# A minibinder on the exposed sheet of an rRNA methyltransferase

The surface covered by the binder was the open edge of a β-sheet, together with the face of that sheet and a helix lying beside it. It belonged to ribosomal RNA large subunit methyltransferase I from Desulfovibrionaceae, of which the sequence used here may be a single domain. All structures and outcomes below were predicted computationally, and none was tested by experiment.

Target sequence: MQELKDSGAQFDTICVDPPAFIKRKKAFKEGLSAYQRVNKLAMDLVVDGGIVTSCSCSQHLSAQDLNRVLLHAASKSKTRIQTLIQGHQGPDHPVHPAMPETHYLKSYTVRVFKS

Starting binder, 66 residues: QSAFRRSFIRRAQAWFREQARLLGDPNADDGEPLLVDEDGEEILAAFRIKGRRELFLEWAESVYNQ

Co-folded model of the target and the binder:
Amino acid sequence: MQELKDSGAQFDTICVDPPAFIKRKKAFKEGLSAYQRVNKLAMDLVVDGGIVTSCSCSQHLSAQDLNRVLLHAASKSKTRIQTLIQGHQGPDHPVHPAMPETHYLKSYTVRVFKS
Amino acid sequence: QSAFRRSFIRRAQAWFREQARLLGDPNADDGEPLLVDEDGEEILAAFRIKGRRELFLEWAESVYNQ
């Protein structure tokens, strides 16, 4: 990872799709930090004007929480972001009767501007 | 562990692979897995294909809006 960052790698689009970093409510703070770190890495590596899609499947991280993660990551990366797509702007993924955990899928697709 | 939980990167990789095939682009890539978990599942994948941002946004929106 560090070698790619140092080389000035030119990634036009980066997708962030981490495991559930927050498995229980009491792990919220530590898991939130993990979400912030991986999203900051994406913002550090993407080109100016590039796209980051950030996803979460954790029932303990709301869409509002994910938005705040992205804003904090952008601040730490010294970038600005523009949200282009919110992954819950209509009905969520269809709920499969046998898989209710699919209700927790959420995402944001943002454009990243490097200052 | 649900198969639906972490499918966006796999879908994006497939989409970018199809874009490269359609373009005949010798620089096409299906994404670099920049970060993986202990099971080898990708946490962060990065794509170099340029000139496809608007098409990617259309595709990504269709994934969410069904």

In the starting model, the binder's second strand paired with the target's edge strand, from Asp12 to Asp17, and its two helices lay against the sheet. Each candidate carried one or two binder edits and was compared with the parent sequence, meaning the best design up to that point.

## Around the paired strand

The first candidate combined p.Leu44Ala and p.Leu57Phe. Binder Leu44, on the second strand, had packed against target Ile14, Leu41 and Ala42, while Leu57, on the second helix, had rested on target Ile51, Leu84 and Ile85. The pair ranked far lower than the parent sequence. The model found no reliable placement for the binder, so there were no new contacts to read. One hydrophobic side chain had shrunk and another had grown, and this candidate could not separate their effects.

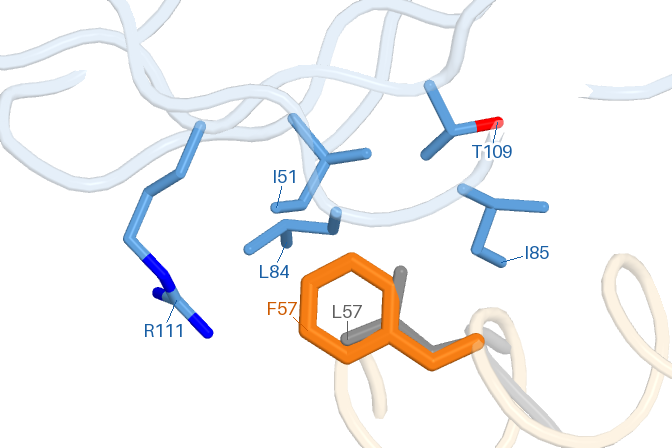
The p.Leu57Phe edit near target Ile51, Leu84 and Ile85, with the old side chain in gray, the new one in orange and target residues in blue. Here and below, any dashes link polar atoms that lie close in one sampled model; the text counts only contacts that most of the models share.

The edit p.Glu42Pro fell in the loop leading into the second strand, where the glutamate had only grazed target Asp17. Predicted binding was stronger, and this candidate became the parent sequence. Proline made just as little contact, but elsewhere binder Arg11 gained a hydrogen bond to target His93 and binder Leu44 reached target Val16, while a few other contacts lapsed. Proline may have steadied the entry to the strand, and removing a negative charge near an aspartate may also have helped.

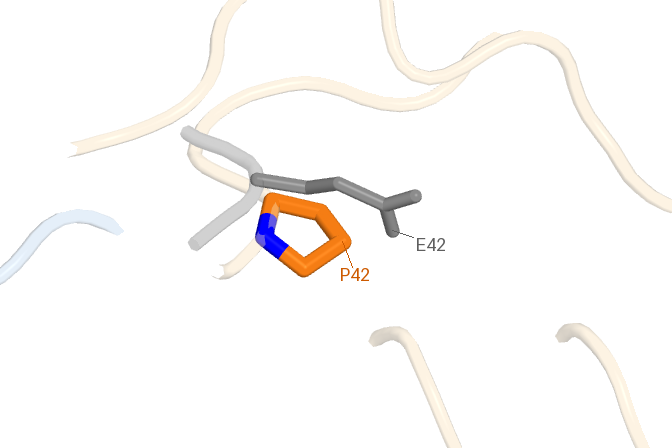
The p.Glu42Pro edit, with no target residue close enough to be drawn.

Next came p.Leu44Tyr, replacing a leucine that now sat among target Ile14, Val16, Leu41 and Ala42. The modelled interface deteriorated sharply. Tyrosine kept those partners, added target Val38 and hydrogen-bonded to the backbone of Val38 and Ala42, but binder Leu34 and Leu35 lost their packing on target Phe11 and Val38, respectively. The larger ring probably crowded the groove between the target's strand and helix, dislodging the neighboring binder strand.

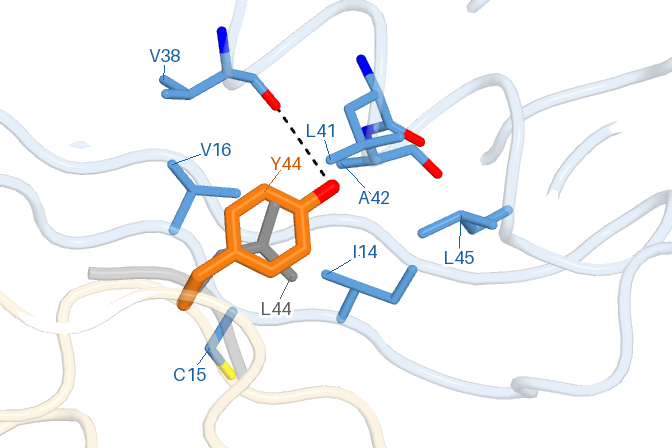
The p.Leu44Tyr edit among target Ile14, Val16, Val38, Leu41 and Ala42.

One position along, p.Ala45Ile changed a residue that had paired with target Cys15 through its backbone. This candidate ranked lower. The pairing survived, but isoleucine added no packing on the target, and binder Phe56 lost its contact with Cys15. A branched side chain ordinarily suits a strand, yet here it may have jostled the binder's own helices.

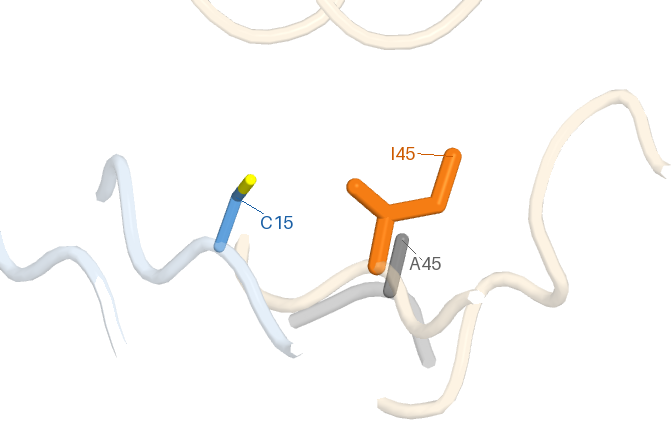
The p.Ala45Ile edit beside target Cys15.

In the first helix, p.Ile9Ala shortened a side chain that had packed on target Cys15 and Asp17. Predicted binding was much weaker. Alanine still touched Asp17 and made a backbone hydrogen bond to it, but no longer reached Cys15. The isoleucine had presumably provided nonpolar cover over the paired strands that a methyl group could not.

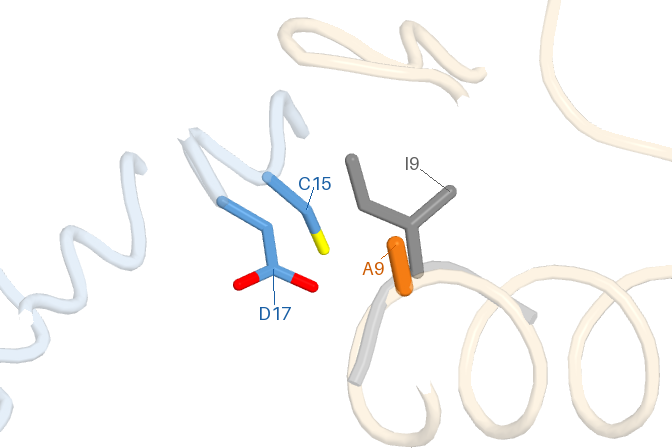
The p.Ile9Ala edit beside target Cys15 and Asp17.

With p.Pro42Phe, an aromatic residue replaced the proline, which had hardly met target Asp17. The candidate ranked far below the parent sequence. Phenylalanine was equally detached from the target, so its contacts did not explain the drop. It was uncharged too, which suggested that proline's advantage owed more to its constrained backbone than to the mere removal of glutamate's charge.

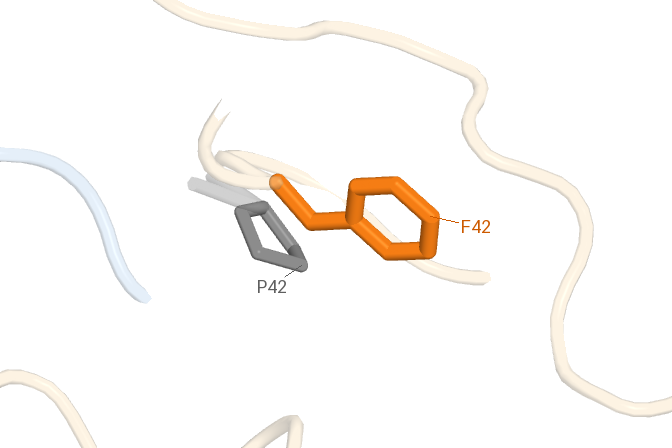
The p.Pro42Phe edit, which had no target residue near enough to show.

## The sheet face and its flanks

Near the end of the second helix, p.Tyr64Leu replaced a tyrosine that had packed on target Cys55, Gly87, His88 and Ser107, with a backbone hydrogen bond to target Gly90. The modelled interface improved, and the edit was carried forward. Leucine only brushed the surface around target Thr53, Gly87, His88, Ser107 and Thr109, and the hydrogen bond from binder Arg11 to target His93 disappeared. The contacts did not account for the gain, although a smaller nonpolar residue might have let the helix settle more comfortably.

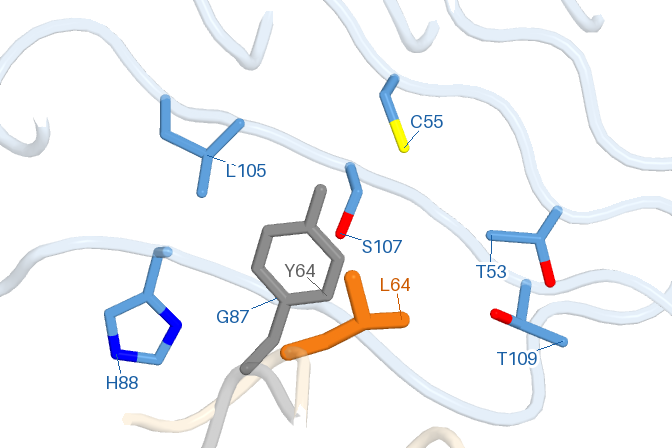
The p.Tyr64Leu edit near target Thr53, Cys55, Gly87, His88, Ser107 and Thr109.

The following candidate joined p.Phe47Trp with p.Ser62Arg. On the second strand, binder Phe47 had paired with the backbone of target Asp12 and Thr13 and packed on Thr13 and Cys15. Ser62, on the second helix, had made no lasting target contact. Together the edits were predicted to boost binding, and both entered the parent sequence. Tryptophan retained the same partners, arginine found no steady one, and binder Glu32 picked up packing on target Phe11. A broader ring might have covered the strand better, or arginine might have favored the helix, but neither edit was tried alone.

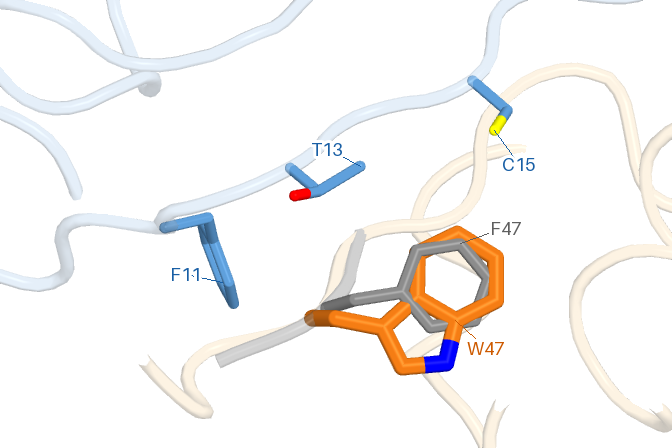
The p.Phe47Trp edit beside target Phe11, Thr13 and Cys15.

The edit p.Leu57Phe then returned by itself, with the binder's leucine lying on target Ile51 and Leu84. It was predicted to diminish binding greatly. The ring touched target Leu84 and Ile85 but left Ile51, and across the interface binder Leu35 and Leu44 lost contacts with the target helix. The patch seemed to fit leucine closely, with a bulkier residue shifting the whole binder. This edit could therefore have been enough to sink the first candidate, leaving the cost of p.Leu44Ala unknown.

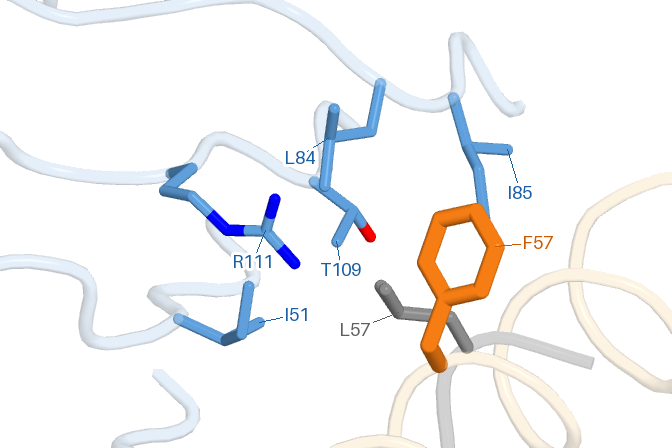
The p.Leu57Phe edit against target Ile51, Leu84 and Ile85.

Another candidate paired p.Ser7Ala with p.Leu44Tyr. Binder Ser7, in the loop before the first helix, had lightly touched target Asp17 and Asp92, and Leu44 still occupied its groove among target Ile14, Val16, Leu41 and Ala42. Predicted binding was far weaker. Alanine had no consistent contact, while tyrosine again hydrogen-bonded to the backbone of target Val38 and Ala42, this time losing Leu41. Given its earlier result alone, tyrosine was the likelier cause, and the effect of the serine edit stayed unresolved.

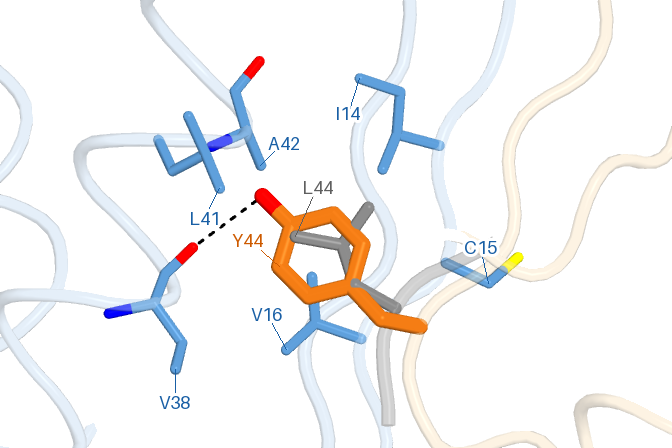
The p.Leu44Tyr edit with target Ile14, Val16, Val38, Leu41 and Ala42 around it.

In the second helix, p.Phe56Trp enlarged a ring that had lain on target Thr13, Cys15 and Ile51. A steep fall in the ranking followed. Tryptophan held all three and added packing and a hydrogen bond to target Thr53. However, binder Phe16, Leu35 and Glu61 each lost a target contact, suggesting that the indole had made room for itself at the expense of the wider fit.

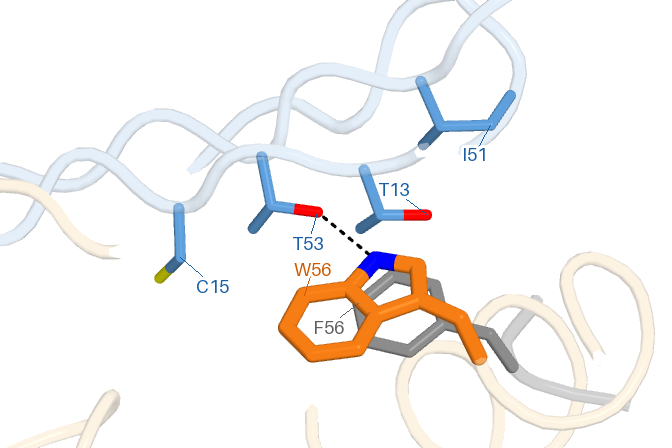
The p.Phe56Trp edit over target Thr13, Cys15, Ile51 and Thr53.

## The first helix and the margins of the interface

The edit p.Phe8Ile removed a first-helix ring that had spanned target Cys15, Thr53 and Cys55, with a backbone hydrogen bond to target Asp17. The modelled interface deteriorated badly. Isoleucine kept the hydrogen bond and touched Asp17 and Cys55, but lost Cys15 and Thr53. These small target side chains apparently formed a shallow floor that a flat ring could cover and a shorter, branched residue could not.

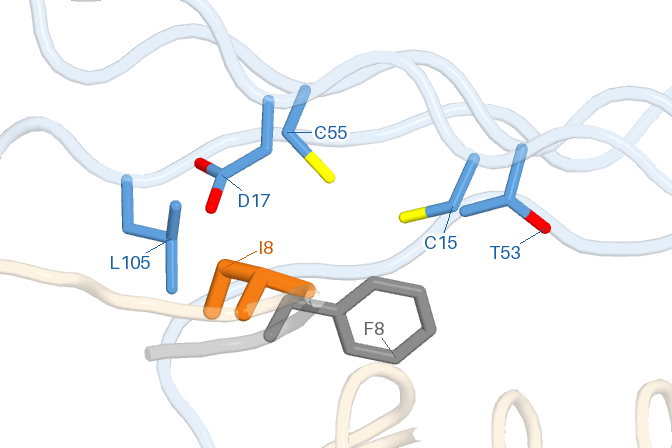
The p.Phe8Ile edit near target Cys15, Asp17, Thr53 and Cys55.

Its neighbor was revisited with p.Ile9Ala, now in the updated parent sequence, where isoleucine still packed on target Cys15 and Asp17. The candidate ranked lower, though less dramatically than before. Alanine again kept Asp17 and gave up Cys15. The same loss in two backgrounds supported the idea that this position needed enough length to reach the cysteine.

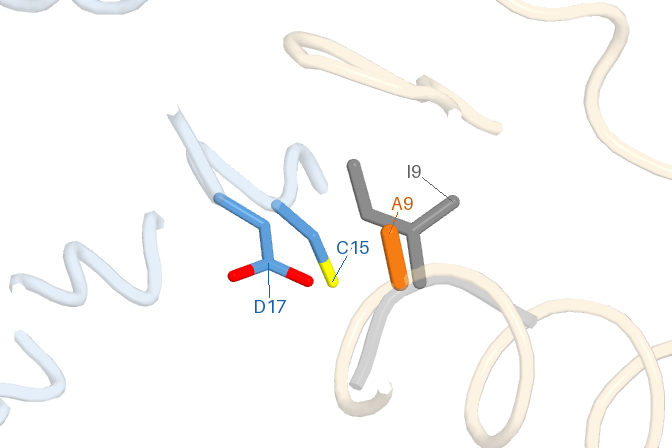
The p.Ile9Ala edit with target Cys15 and Asp17 alongside.

In the loop after the second strand, p.Ile49His replaced a residue that had made only glancing contact with target Asp12. Weaker binding was predicted. Histidine packed on target Asp12 and Thr13 and gained hydrogen bonds to both, while binder Lys50 lost its packing on Asp12. The new bonds may simply have replaced bonds to water, and isoleucine may have mattered to the binder's own fold.

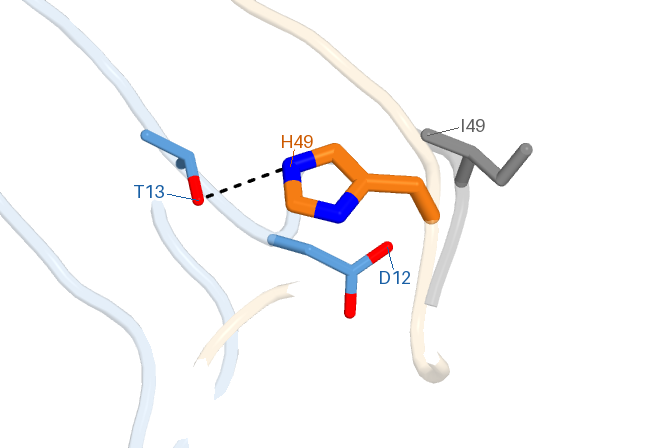
The p.Ile49His edit next to target Asp12 and Thr13.

Histidine also appeared in p.Phe16His, at a first-helix position that had packed on target Thr13. This edit was predicted to diminish binding. The smaller, more polar ring scarcely reached the threonine, and probably gave poorer cover to this end of the strand pairing.

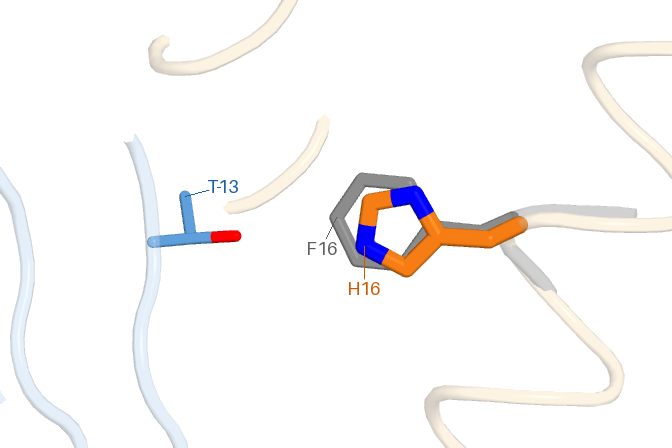
The p.Phe16His edit near target Thr13.

The edits p.Arg48Thr and p.Leu64Gln came together. Binder Arg48, just past the second strand, had packed on target Phe11, and Leu64 by now made a backbone hydrogen bond with target His88. The combination ranked below the parent sequence. Both interactions persisted, and glutamine added packing on target Ile85 and Ser107 and hydrogen bonds to Ser107 and Thr109, while binder Phe56 lost target Cys15. Partly burying an amide may have cost more than those bonds returned, but the threonine could equally have been responsible.

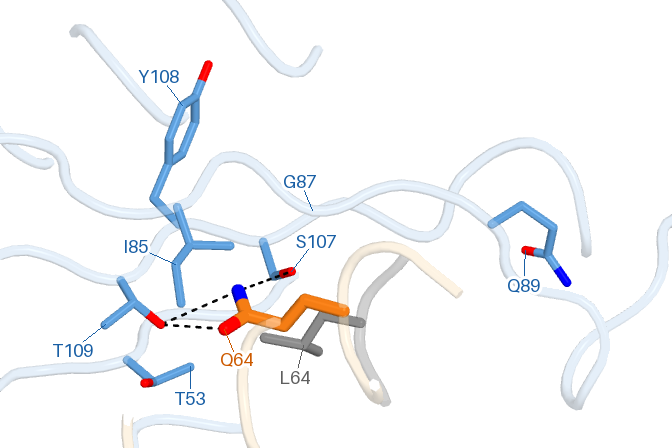
The p.Leu64Gln edit near target Ile85, Gly87, Ser107 and Thr109.

At the start of the second strand, p.Ile43Leu changed a residue that had paired with the backbone of target Asp17 and packed on target Pro18 and Pro19. The modelled interface deteriorated. Leucine preserved all of these contacts, although binder Leu44 lost target Ala42. Isoleucine's β-branching, which favors an extended backbone, may have held the strand in better shape.

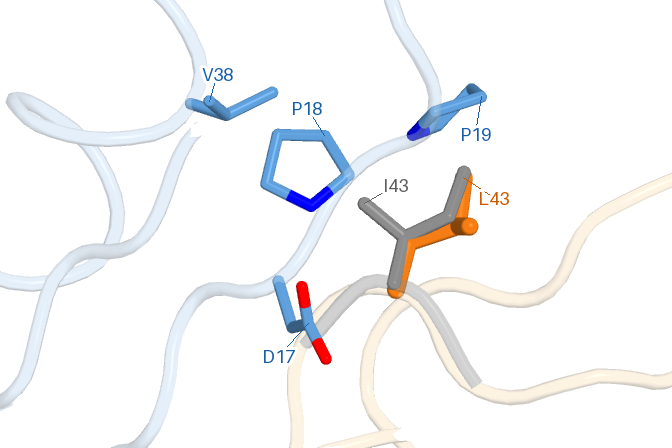
The p.Ile43Leu edit beside target Asp17, Pro18 and Pro19.

## The whole interface

The best design carried p.Glu42Pro, p.Phe47Trp, p.Ser62Arg and p.Tyr64Leu. It ranked far higher than the starting binder, and its interface was predicted with confidence.

Final sequence: QSAFRRSFIRRAQAWFREQARLLGDPNADDGEPLLVDEDGEPILAAWRIKGRRELFLEWAERVLNQ

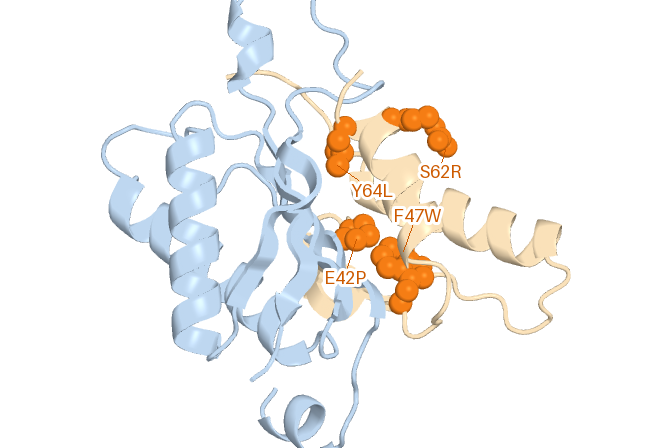
The final complex, with the target in pale blue, the binder in pale orange and the side chains that differ from the start as orange spheres.

The predictions favored a binder that extended the target's sheet, pairing its Ile43, Ala45 and Trp47 with the edge from target Asp12 to Asp17. Along that strand they preferred a β-branched residue at 43, a small one at 45 and leucine at 44, in the groove beside target Leu41 and Ala42. An aromatic residue at 47 covered target Thr13 and Cys15, and proline was the best of the residues tried at 42.

On the sheet face, the favored side chains were nonpolar and closely sized: phenylalanine at binder positions 8, 16 and 56, isoleucine at 9, and leucine at 57 and 64. Much of this packing centered on target Thr13, Cys15 and Ile51. At the rim, binder Arg53 and Arg11 formed salt bridges with target Asp12 and Asp92, respectively, though neither was tested by an edit.

The predictions argued against larger rings at binder positions 44, 56 and 57, smaller side chains at 8 and 9, and histidine at 16 or 49. Every candidate whose new side chain added hydrogen bonds to the target ranked lower, so on this surface the models favored preserving the overall nonpolar fit over collecting extra polar contacts.